User: The target is a DUF2753 domain-containing protein from Alteromonadaceae.

Target sequence: MRSSLLCPVYRKWLQLHPEQARFERQKLKLEALQLRRDGELSRARKLYTQVWEIAQSILFALRRPDSASQIYHQDLVSFVAAAMAVSDCSKAQPEFSKDVLNDTQQQLTALMPLYASEPQLLSTIHQLKEWLRHDDVMQFSTHLH

Starting antibody Fv, numbered sequentially along each chain: VH: QVQLQESGPGLVKPSETLSLTCTVSGFSVENALLHWVRQAPGKGLEWLGVIFGNGLTQYNTPFTSRLTISVDTSKNQFSLKLSSVTAADTAVYYCARLSIVSPNHWGQGTLVTVSS VL: EIVLTQSPDFQSVTPKEKVTITCRASQSVRDKLHWYQQKPDQSPKLLIKHADELESGIPSRFSGSGSGTDFTLTINSLEAEDAATYYCQQDHIVPYTFGQGTKLEIK

Predicted structure:
């Protein structure tokens, strides 16, 4: 019953309100981290999945790279960090974890042509794709608060 | 033992700035989502705004021009300043940790009266 | 902004009766709808989170239901100590909002 936790109307609203979307991304990340620290991994995973979907919505709302590039860098980092947090909370659901990580890789690849004239953002995407492939970043995931 | 406690002047003159502090114990404000809510006498609850411990804020729309919420991690406190107050700002002010994953925690509330 | 409209505004109720309070949102809040109880001179107290999750320490006579735009708080057998004002609250979209409140009194 779960292709996406967020309905299309809300995802569109997030794309149109990126400041509020970034606030909601941070709010849910904080709550998910607290659940993770309490050992409530299934609940943490559900919240981190929402963080991941919000982060994706923000990236597709920001299709024009002519604005402040630092916020786009943080948006890209947040998207990947959320995917890794989902994975860290999904050890009992390895197929779901694999799907999220693969989808994240595919989305980063799809974004690269849109940033062809932005070498710093392209470099960020390459670093993030490498970070996604690294099996032993468990310590980074627990410290990326 | 989680505890939040509001403090500040109970009387503020019109056009001046209302300033309140919430002192927190039992958890670090650095890793928390912290709210201000007020209630005018005999009226309902009104959400004012929220701050992350890293300083990121969201304010209720009517207050965006005169409300500031801030955090002091070294004192484990967060604060509210509301400028250009009128009698309409007379209320009990609550600080709160409103979380879906932890028990809700509210301060006792402090009455602030705006009067000459 | 999402407006939460409660019904009724006020109700005088006989002990042991079932009480139903509704909250209607002007647009979907998904399950991000929470219920608070406030007794005179006290801070609000969380009863129900996420529309239907009973908060720890709250008596089982309280229950919540709904999703999207229409929500209900039910008190299945009213006790004298349940005389209070009840608020719904959403944290789906900033600004977060409360309903106007429903005051319950004992007949």
């Amino acid at each position: 019953m779960r292709s996406s936790l967020l309905c299309p109307v809300y995802r569109k609203w997030l794309q149109l309100h990126p400041e509020q979307a970034r606030f909601e991304r941070q709010k849910l990340k904080l709550e998910a981290l607290q659940l993770r620290r309490d050992g409530e991994l299934s609940r943490a995973r559900k919240l981190y999945t929402q963080v991941w979907e919000i982060a994706q919505s923000i990236l597709f709302a920001l299709r024009r790279p002519d604005s402040a590039s630092q916020i786009y860098h943080q948006d890209l980092v947040s998207f990947v960090a959320a995917a890794m947090a989902v994975s860290d909370c999904s050890k009992a659901q390895p197929e779901f974890s694999k799907d999220v990580l693969n989808d994240t890789q595919q989305q980063l690849t799809a974004l690269m042509p849109l940033y062809a004239s932005e070498p710093q953002l392209l470099s960020t995407i390459h670093q993030l794709k490498e970070w996604l492939r690294h099996d032993d970043v468990m310590q980074f995931s627990t410290h990326l608060h | 033992q989680v505890q939040l406690q509001e403090s500040g002047p109970g009387l503020v003159k019109p056009s001046e700035t209302l300033s309140l502090t919430c002192t927190v114990s039992g958890f670090s404000v650095e890793n928390a989502l912290l709210h201000w809510v007020r209630q005018a006498p005999g009226k309902g609850l009104e959400w004012l705004g929220v701050i992350f411990g890293n300083g990121l804020t969201q304010y209720n729309t009517p207050f965006t021009s005169r409300l500031t919420i801030s955090v002091d991690t070294s004192k484990n406190q967060f604060s509210l300043k509301l400028s250009s107050v009128t009698a309409a700002d007379t209320a009990v002010y609550y600080c709160a940790r409103l979380s879906i994953v932890s028990p809700n925690h509210w301060g006792q509330g402090t009455l602030v009266t705006v009067s000459s | 902004e999402i407006v939460l409209t409660q019904s009724p505004d006020f109700q005088s109720v006989t002990p042991k009766e079932k009480v139903t309070i509704t909250c209607r949102a002007s647009q979907s809040v998904r399950d991000k709808l929470h219920w608070y109880q406030q007794k005179p001179d006290q801070s609000p107290k969380l009863l129900i989170k996420h529309a239907d999750e009973l908060e720890s320490g709250i008596p089982s006579r309280f229950s919540g239901s709904g999703s999207g735009t229409d929500f209900t708080l039910t008190i299945n057998s009213l006790e004298a100590e349940d005389a209070a004002t009840y608020y719904c609250q959403q944290d789906h979209i900033v600004p977060y909002t409360f309903g106007q409140g429903t005051k319950l009194e004992i007949k």

All structures and binding outcomes here are computed predictions, not measurements.

What happens with heavy-chain F52A and V101D?

Reply: Phe52 rests against target Phe23, Gln26, Lys27 and Leu30, and Val101 against target Glu31, Gln34 and Leu35. Predicted binding is essentially unchanged, so the starting design remains the reference, the best so far. Ala52 loses most of the ring's packing, while Asp101 forms a salt bridge with target Arg43 but sits near the like-charged Glu31. Gains and losses may cancel.

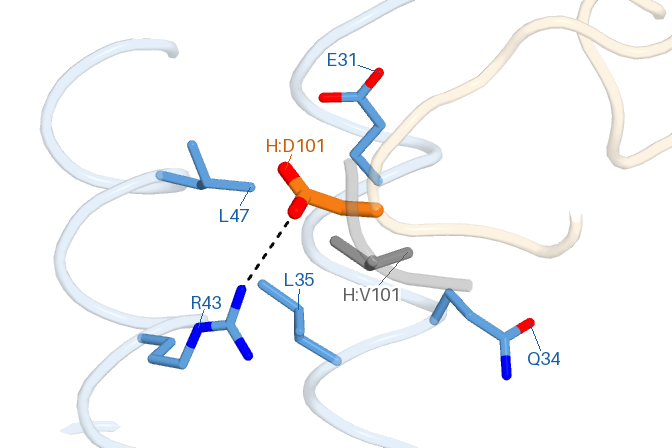
Heavy-chain V101D is shown with the old side chain gray, the new one orange, and target Glu31, Gln34, Leu35, Arg43 and Leu47 blue. Each close-up shows one of several predicted models, with close polar atoms joined by dashes; the description keeps to bonds found in a majority of the models.

User: What about heavy-chain Q58Y with light-chain R30Y?

Reply: Gln58 lies against target Phe23, and Arg30 grazes target Leu5, Leu6 and Gln50. This candidate is predicted to bind far worse. No reliable complex emerges, and either substitution could be responsible.

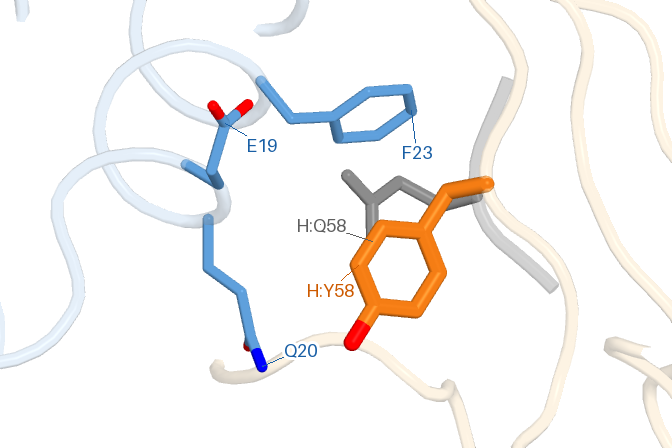
Heavy-chain Q58Y is overlaid on the reference pose near target Glu19, Gln20 and Phe23.

User: And light-chain V94R?

Reply: Val94 only brushes target Gln20. The substitution is predicted to weaken binding sharply. The pose is uncertain, but a long, charged side chain may not fit here.

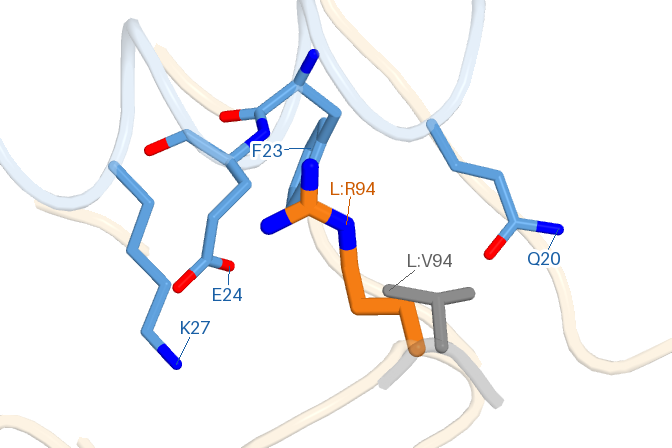
Light-chain V94R is overlaid on the reference pose beside target Gln20, Phe23, Glu24 and Lys27.

User: How does light-chain R30L fare?

Reply: Arg30 has only marginal contact with target Leu5, Leu6 and Gln50. The candidate is predicted to bind much worse, with no dependable placement. Those faint contacts do not explain the loss, though arginine's charge or hydrogen bonding may matter.

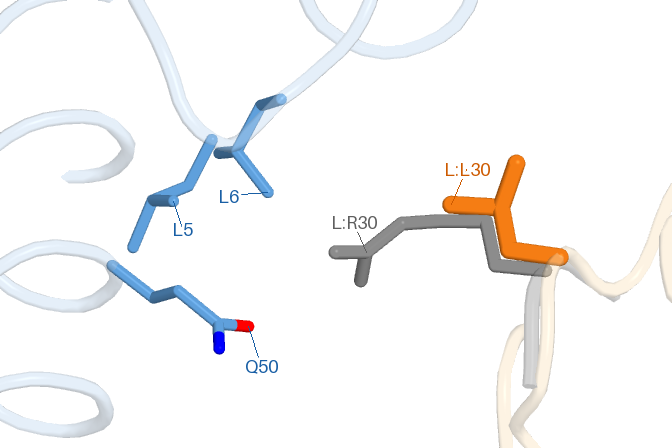
Light-chain R30L is overlaid on the reference pose near target Leu5, Leu6 and Gln50.

User: What about heavy-chain L56M with light-chain R30E?

Reply: Leu56 leans on target Phe23, while Arg30 skims target Leu5, Leu6 and Gln50. Together the substitutions are predicted to weaken binding greatly, leaving the pose unresolved. The charge reversal is a plausible cause, since every candidate replacing Arg30 fares poorly, but Met56 may contribute.

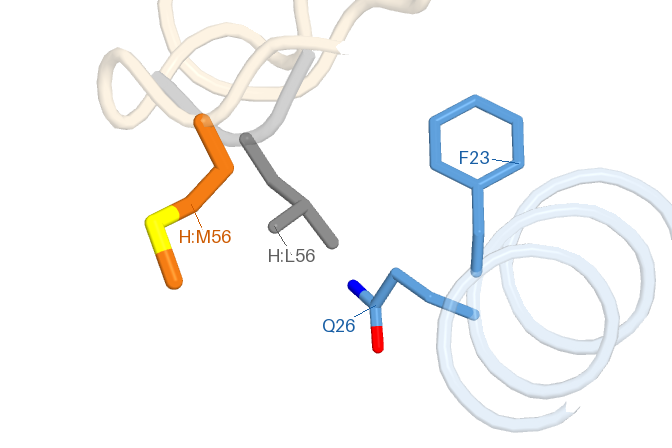
Heavy-chain L56M is overlaid on the reference pose beside target Phe23 and Gln26.

User: What does heavy-chain F52Y do?

Reply: Phe52 contacts target Phe23, Gln26, Lys27 and Leu30. Predicted binding stays about level. Tyr52 keeps the Gln26 and Leu30 contacts, and heavy-chain Leu33 now reaches target Leu30, perhaps offsetting the lost packing.

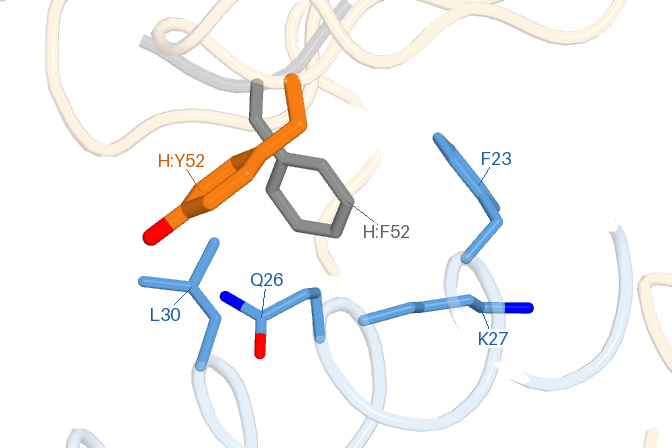
Heavy-chain F52Y appears with target Phe23, Gln26, Lys27 and Leu30.

User: And heavy-chain L33F with light-chain I93L?

Reply: Leu33 sits against target Phe23 and Lys27, and Ile93 against target Tyr10 and Trp13. The pair is predicted to bind far worse, without a trustworthy pose. The larger ring may crowd the interface, or leucine's different branching may spoil the fit.

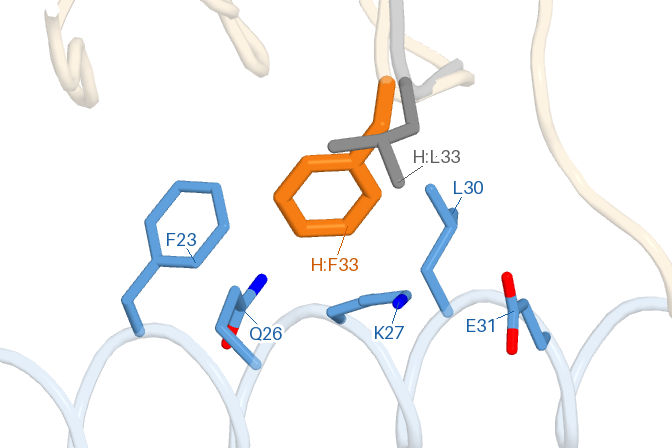
Heavy-chain L33F is overlaid on the reference pose near target Phe23, Lys27 and Leu30.

User: How about heavy-chain T57F with light-chain Y96R?

Reply: Thr57 scarcely reaches target Phe23, and Tyr96 hydrogen-bonds to target Lys27. These substitutions are predicted to weaken binding severely. Arg96 might repel that lysine, but no credible pose confirms this, and Phe57's bulk could also matter.

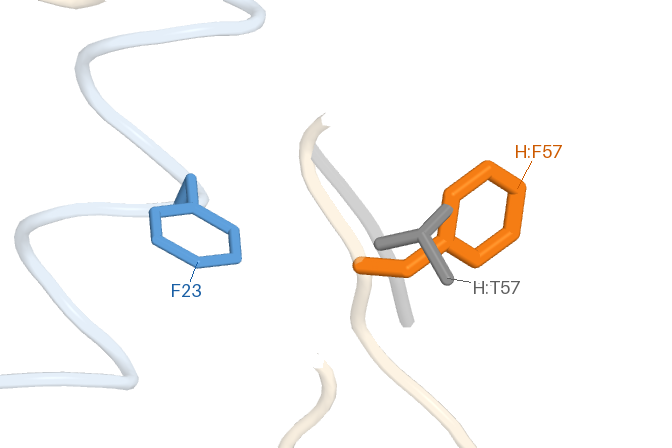
Heavy-chain T57F is overlaid on the reference pose beside target Phe23.

User: What happens with light-chain I93M?

Reply: Ile93 nestles against target Tyr10 and Trp13. The candidate is predicted to bind about as well as the reference. Met93 touches both rings, suggesting a flexible hydrophobic side chain also serves. Light-chain His92 gains a backbone hydrogen bond with target Tyr10, while heavy-chain Ile100 loses contact with target Leu47.

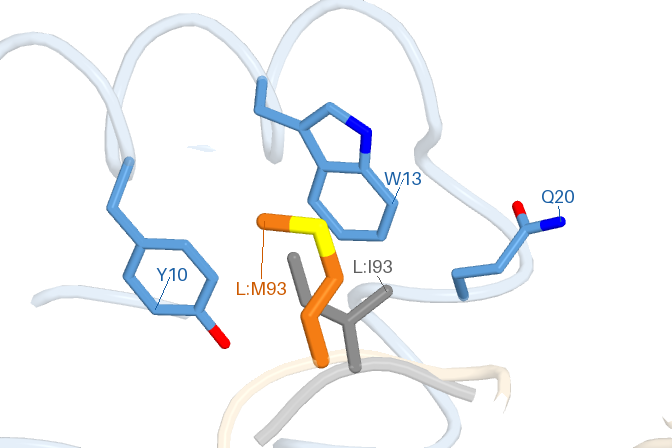
Light-chain I93M appears with target Tyr10, Trp13 and Gln20.

User: And heavy-chain Q58L with S102T?

Reply: Gln58 contacts target Phe23, and Ser102 just grazes target Gln34. Predicted binding hardly moves, so the starting design is still the reference. Leu58 retains the Phe23 contact, Thr102 settles against Gln34, and light-chain Val94 gains a backbone hydrogen bond to target Gln20. Packing lost at heavy-chain Leu56 and Ile100 may offset this.

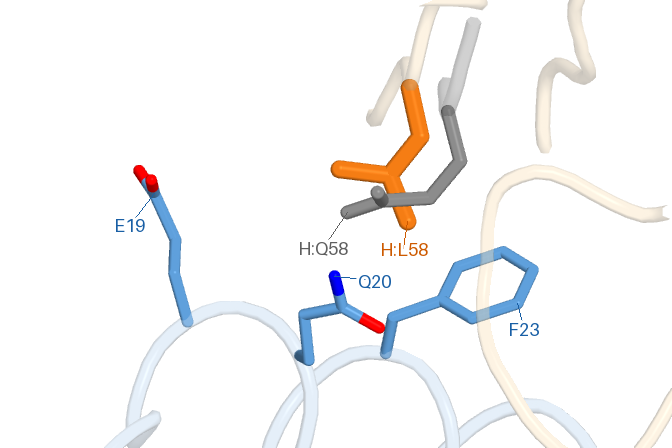
Heavy-chain Q58L appears with target Glu19, Gln20 and Phe23.

User: What about heavy-chain I100S with S102Q?

Reply: Ile100 lies against target Glu31 and Leu47, while Ser102 brushes target Gln34. This candidate is predicted to bind better and becomes the reference. Ser100 hydrogen-bonds to Glu31, and the longer Gln102 rests against Gln34. A hydroxyl probably suits the target's carboxylate better than a hydrocarbon does, although neither substitution is tested alone.

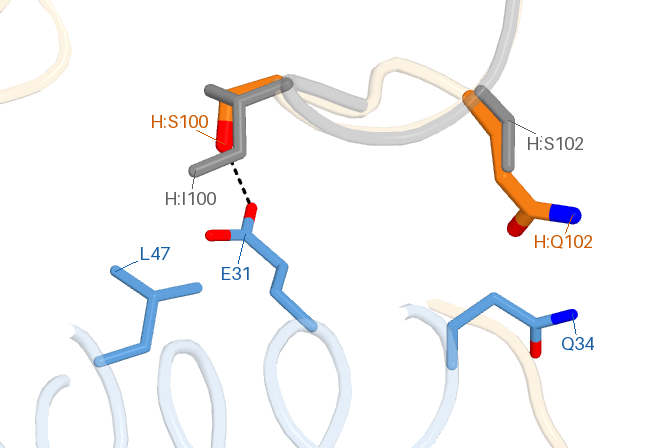
Heavy-chain I100S and S102Q appear with target Glu31, Gln34 and Leu47.

User: How does heavy-chain Q58S fare?

Reply: Gln58 sits against target Phe23. Serine is predicted to strengthen binding and is carried forward. It still touches Phe23, while heavy-chain Leu56 shifts from that ring to target Gln26. Heavy-chain Ser100 adds a backbone hydrogen bond to target Glu31, and light-chain Arg30 meets target Tyr10, though light-chain Lys32 loses its salt bridge with target Glu24. The smaller side chain may let the antibody settle more favorably.

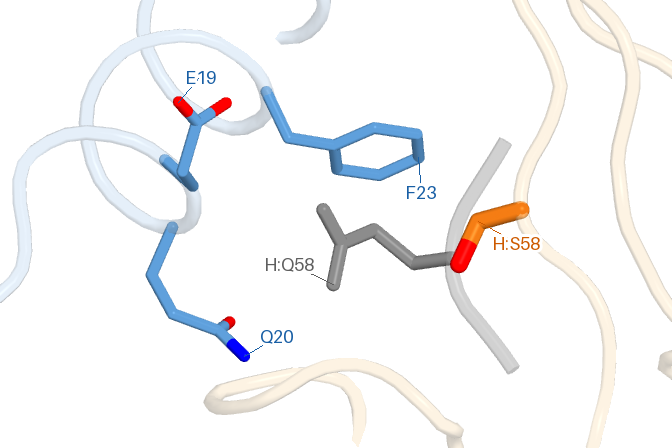
Heavy-chain Q58S appears with target Glu19, Gln20 and Phe23.

User: And heavy-chain E30R with L56Q?

Reply: Glu30 has no persistent target contact, and Leu56 now leans on target Gln26. The pair is predicted to bind better, so both substitutions join the reference. The new arginine also lacks a stable contact, and Gln56 only skims Gln26, so the contacts do not explain the gain.

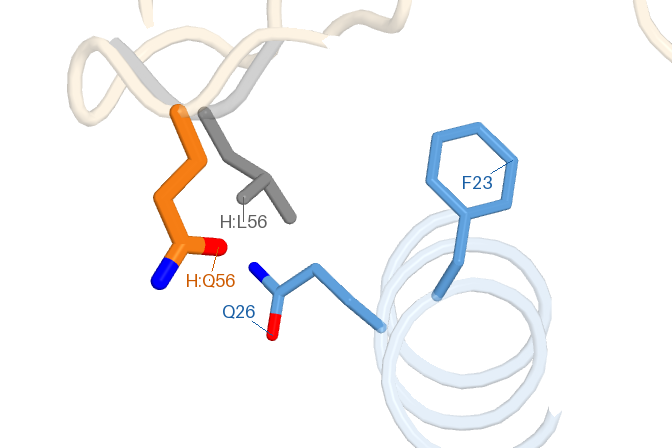
Heavy-chain L56Q appears with target Phe23 and Gln26.

User: What does heavy-chain L33I do?

Reply: In the current reference, Leu33 contacts target Lys27. Predicted binding is about the same, so leucine stays. Ile33 additionally reaches target Leu30 and Glu31, but light-chain Tyr96 loses its packing against target Phe23, possibly an even trade.

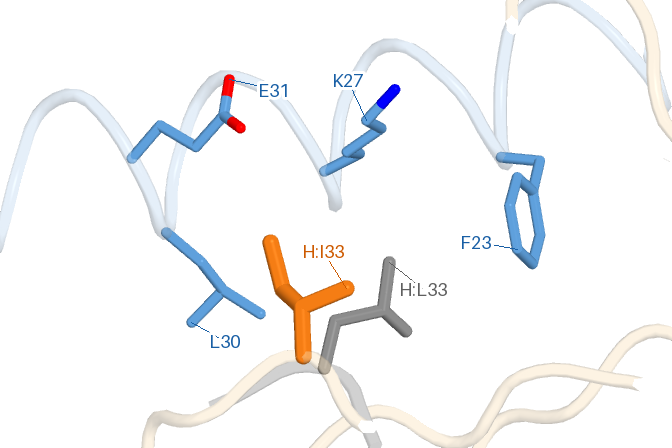
Heavy-chain L33I appears with target Phe23, Lys27, Leu30 and Glu31.

User: Which candidate is best overall?

Reply: The one carrying heavy-chain E30R, L56Q, Q58S, I100S and S102Q, which is predicted to bind far better than the start.

Its sequence: VH: QVQLQESGPGLVKPSETLSLTCTVSGFSVRNALLHWVRQAPGKGLEWLGVIFGNGQTSYNTPFTSRLTISVDTSKNQFSLKLSSVTAADTAVYYCARLSSVQPNHWGQGTLVTVSS VL: EIVLTQSPDFQSVTPKEKVTITCRASQSVRDKLHWYQQKPDQSPKLLIKHADELESGIPSRFSGSGSGTDFTLTINSLEAEDAATYYCQQDHIVPYTFGQGTKLEIK

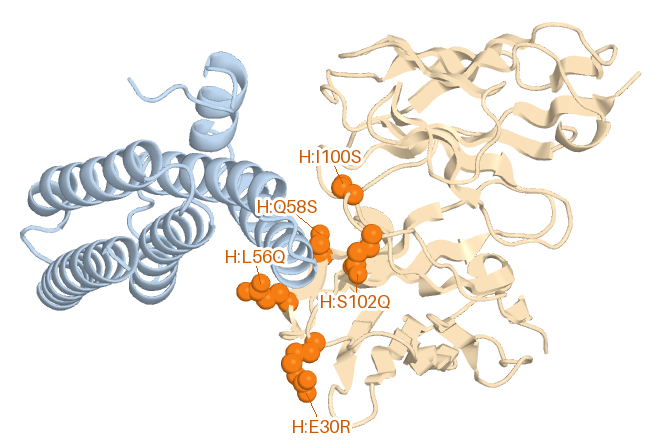
The whole final complex shows the target in pale blue and the antibody in pale orange, with substituted side chains as orange spheres.

User: What does this target want from a binder?

Reply: The predictions favor hydrophobic packing on its helices, with polar partners for charged residues. Heavy-chain Val50 and Phe52 and light-chain Val94 and Tyr96 cover target Phe23. Target Lys27 takes a salt bridge from light-chain Asp91 and a hydrogen bond from light-chain Tyr96. Light-chain Arg30 and His92 meet target Tyr10, and isoleucine or methionine at light-chain 93 suits target Trp13.

On the heavy chain, they favor a small serine at 58, and Ser100 together with Gln102, facing target Glu31 and Gln34. Heavy-chain Val101 contacts target Leu35, and heavy-chain Asn31 hydrogen-bonds to target Arg37.

They disfavor replacing light-chain Arg30 or putting arginine at light-chain 94, although both positions initially make little contact. Heavy-chain L33F with light-chain I93L, and heavy-chain T57F with light-chain Y96R, are also disfavored, but are tested only as pairs.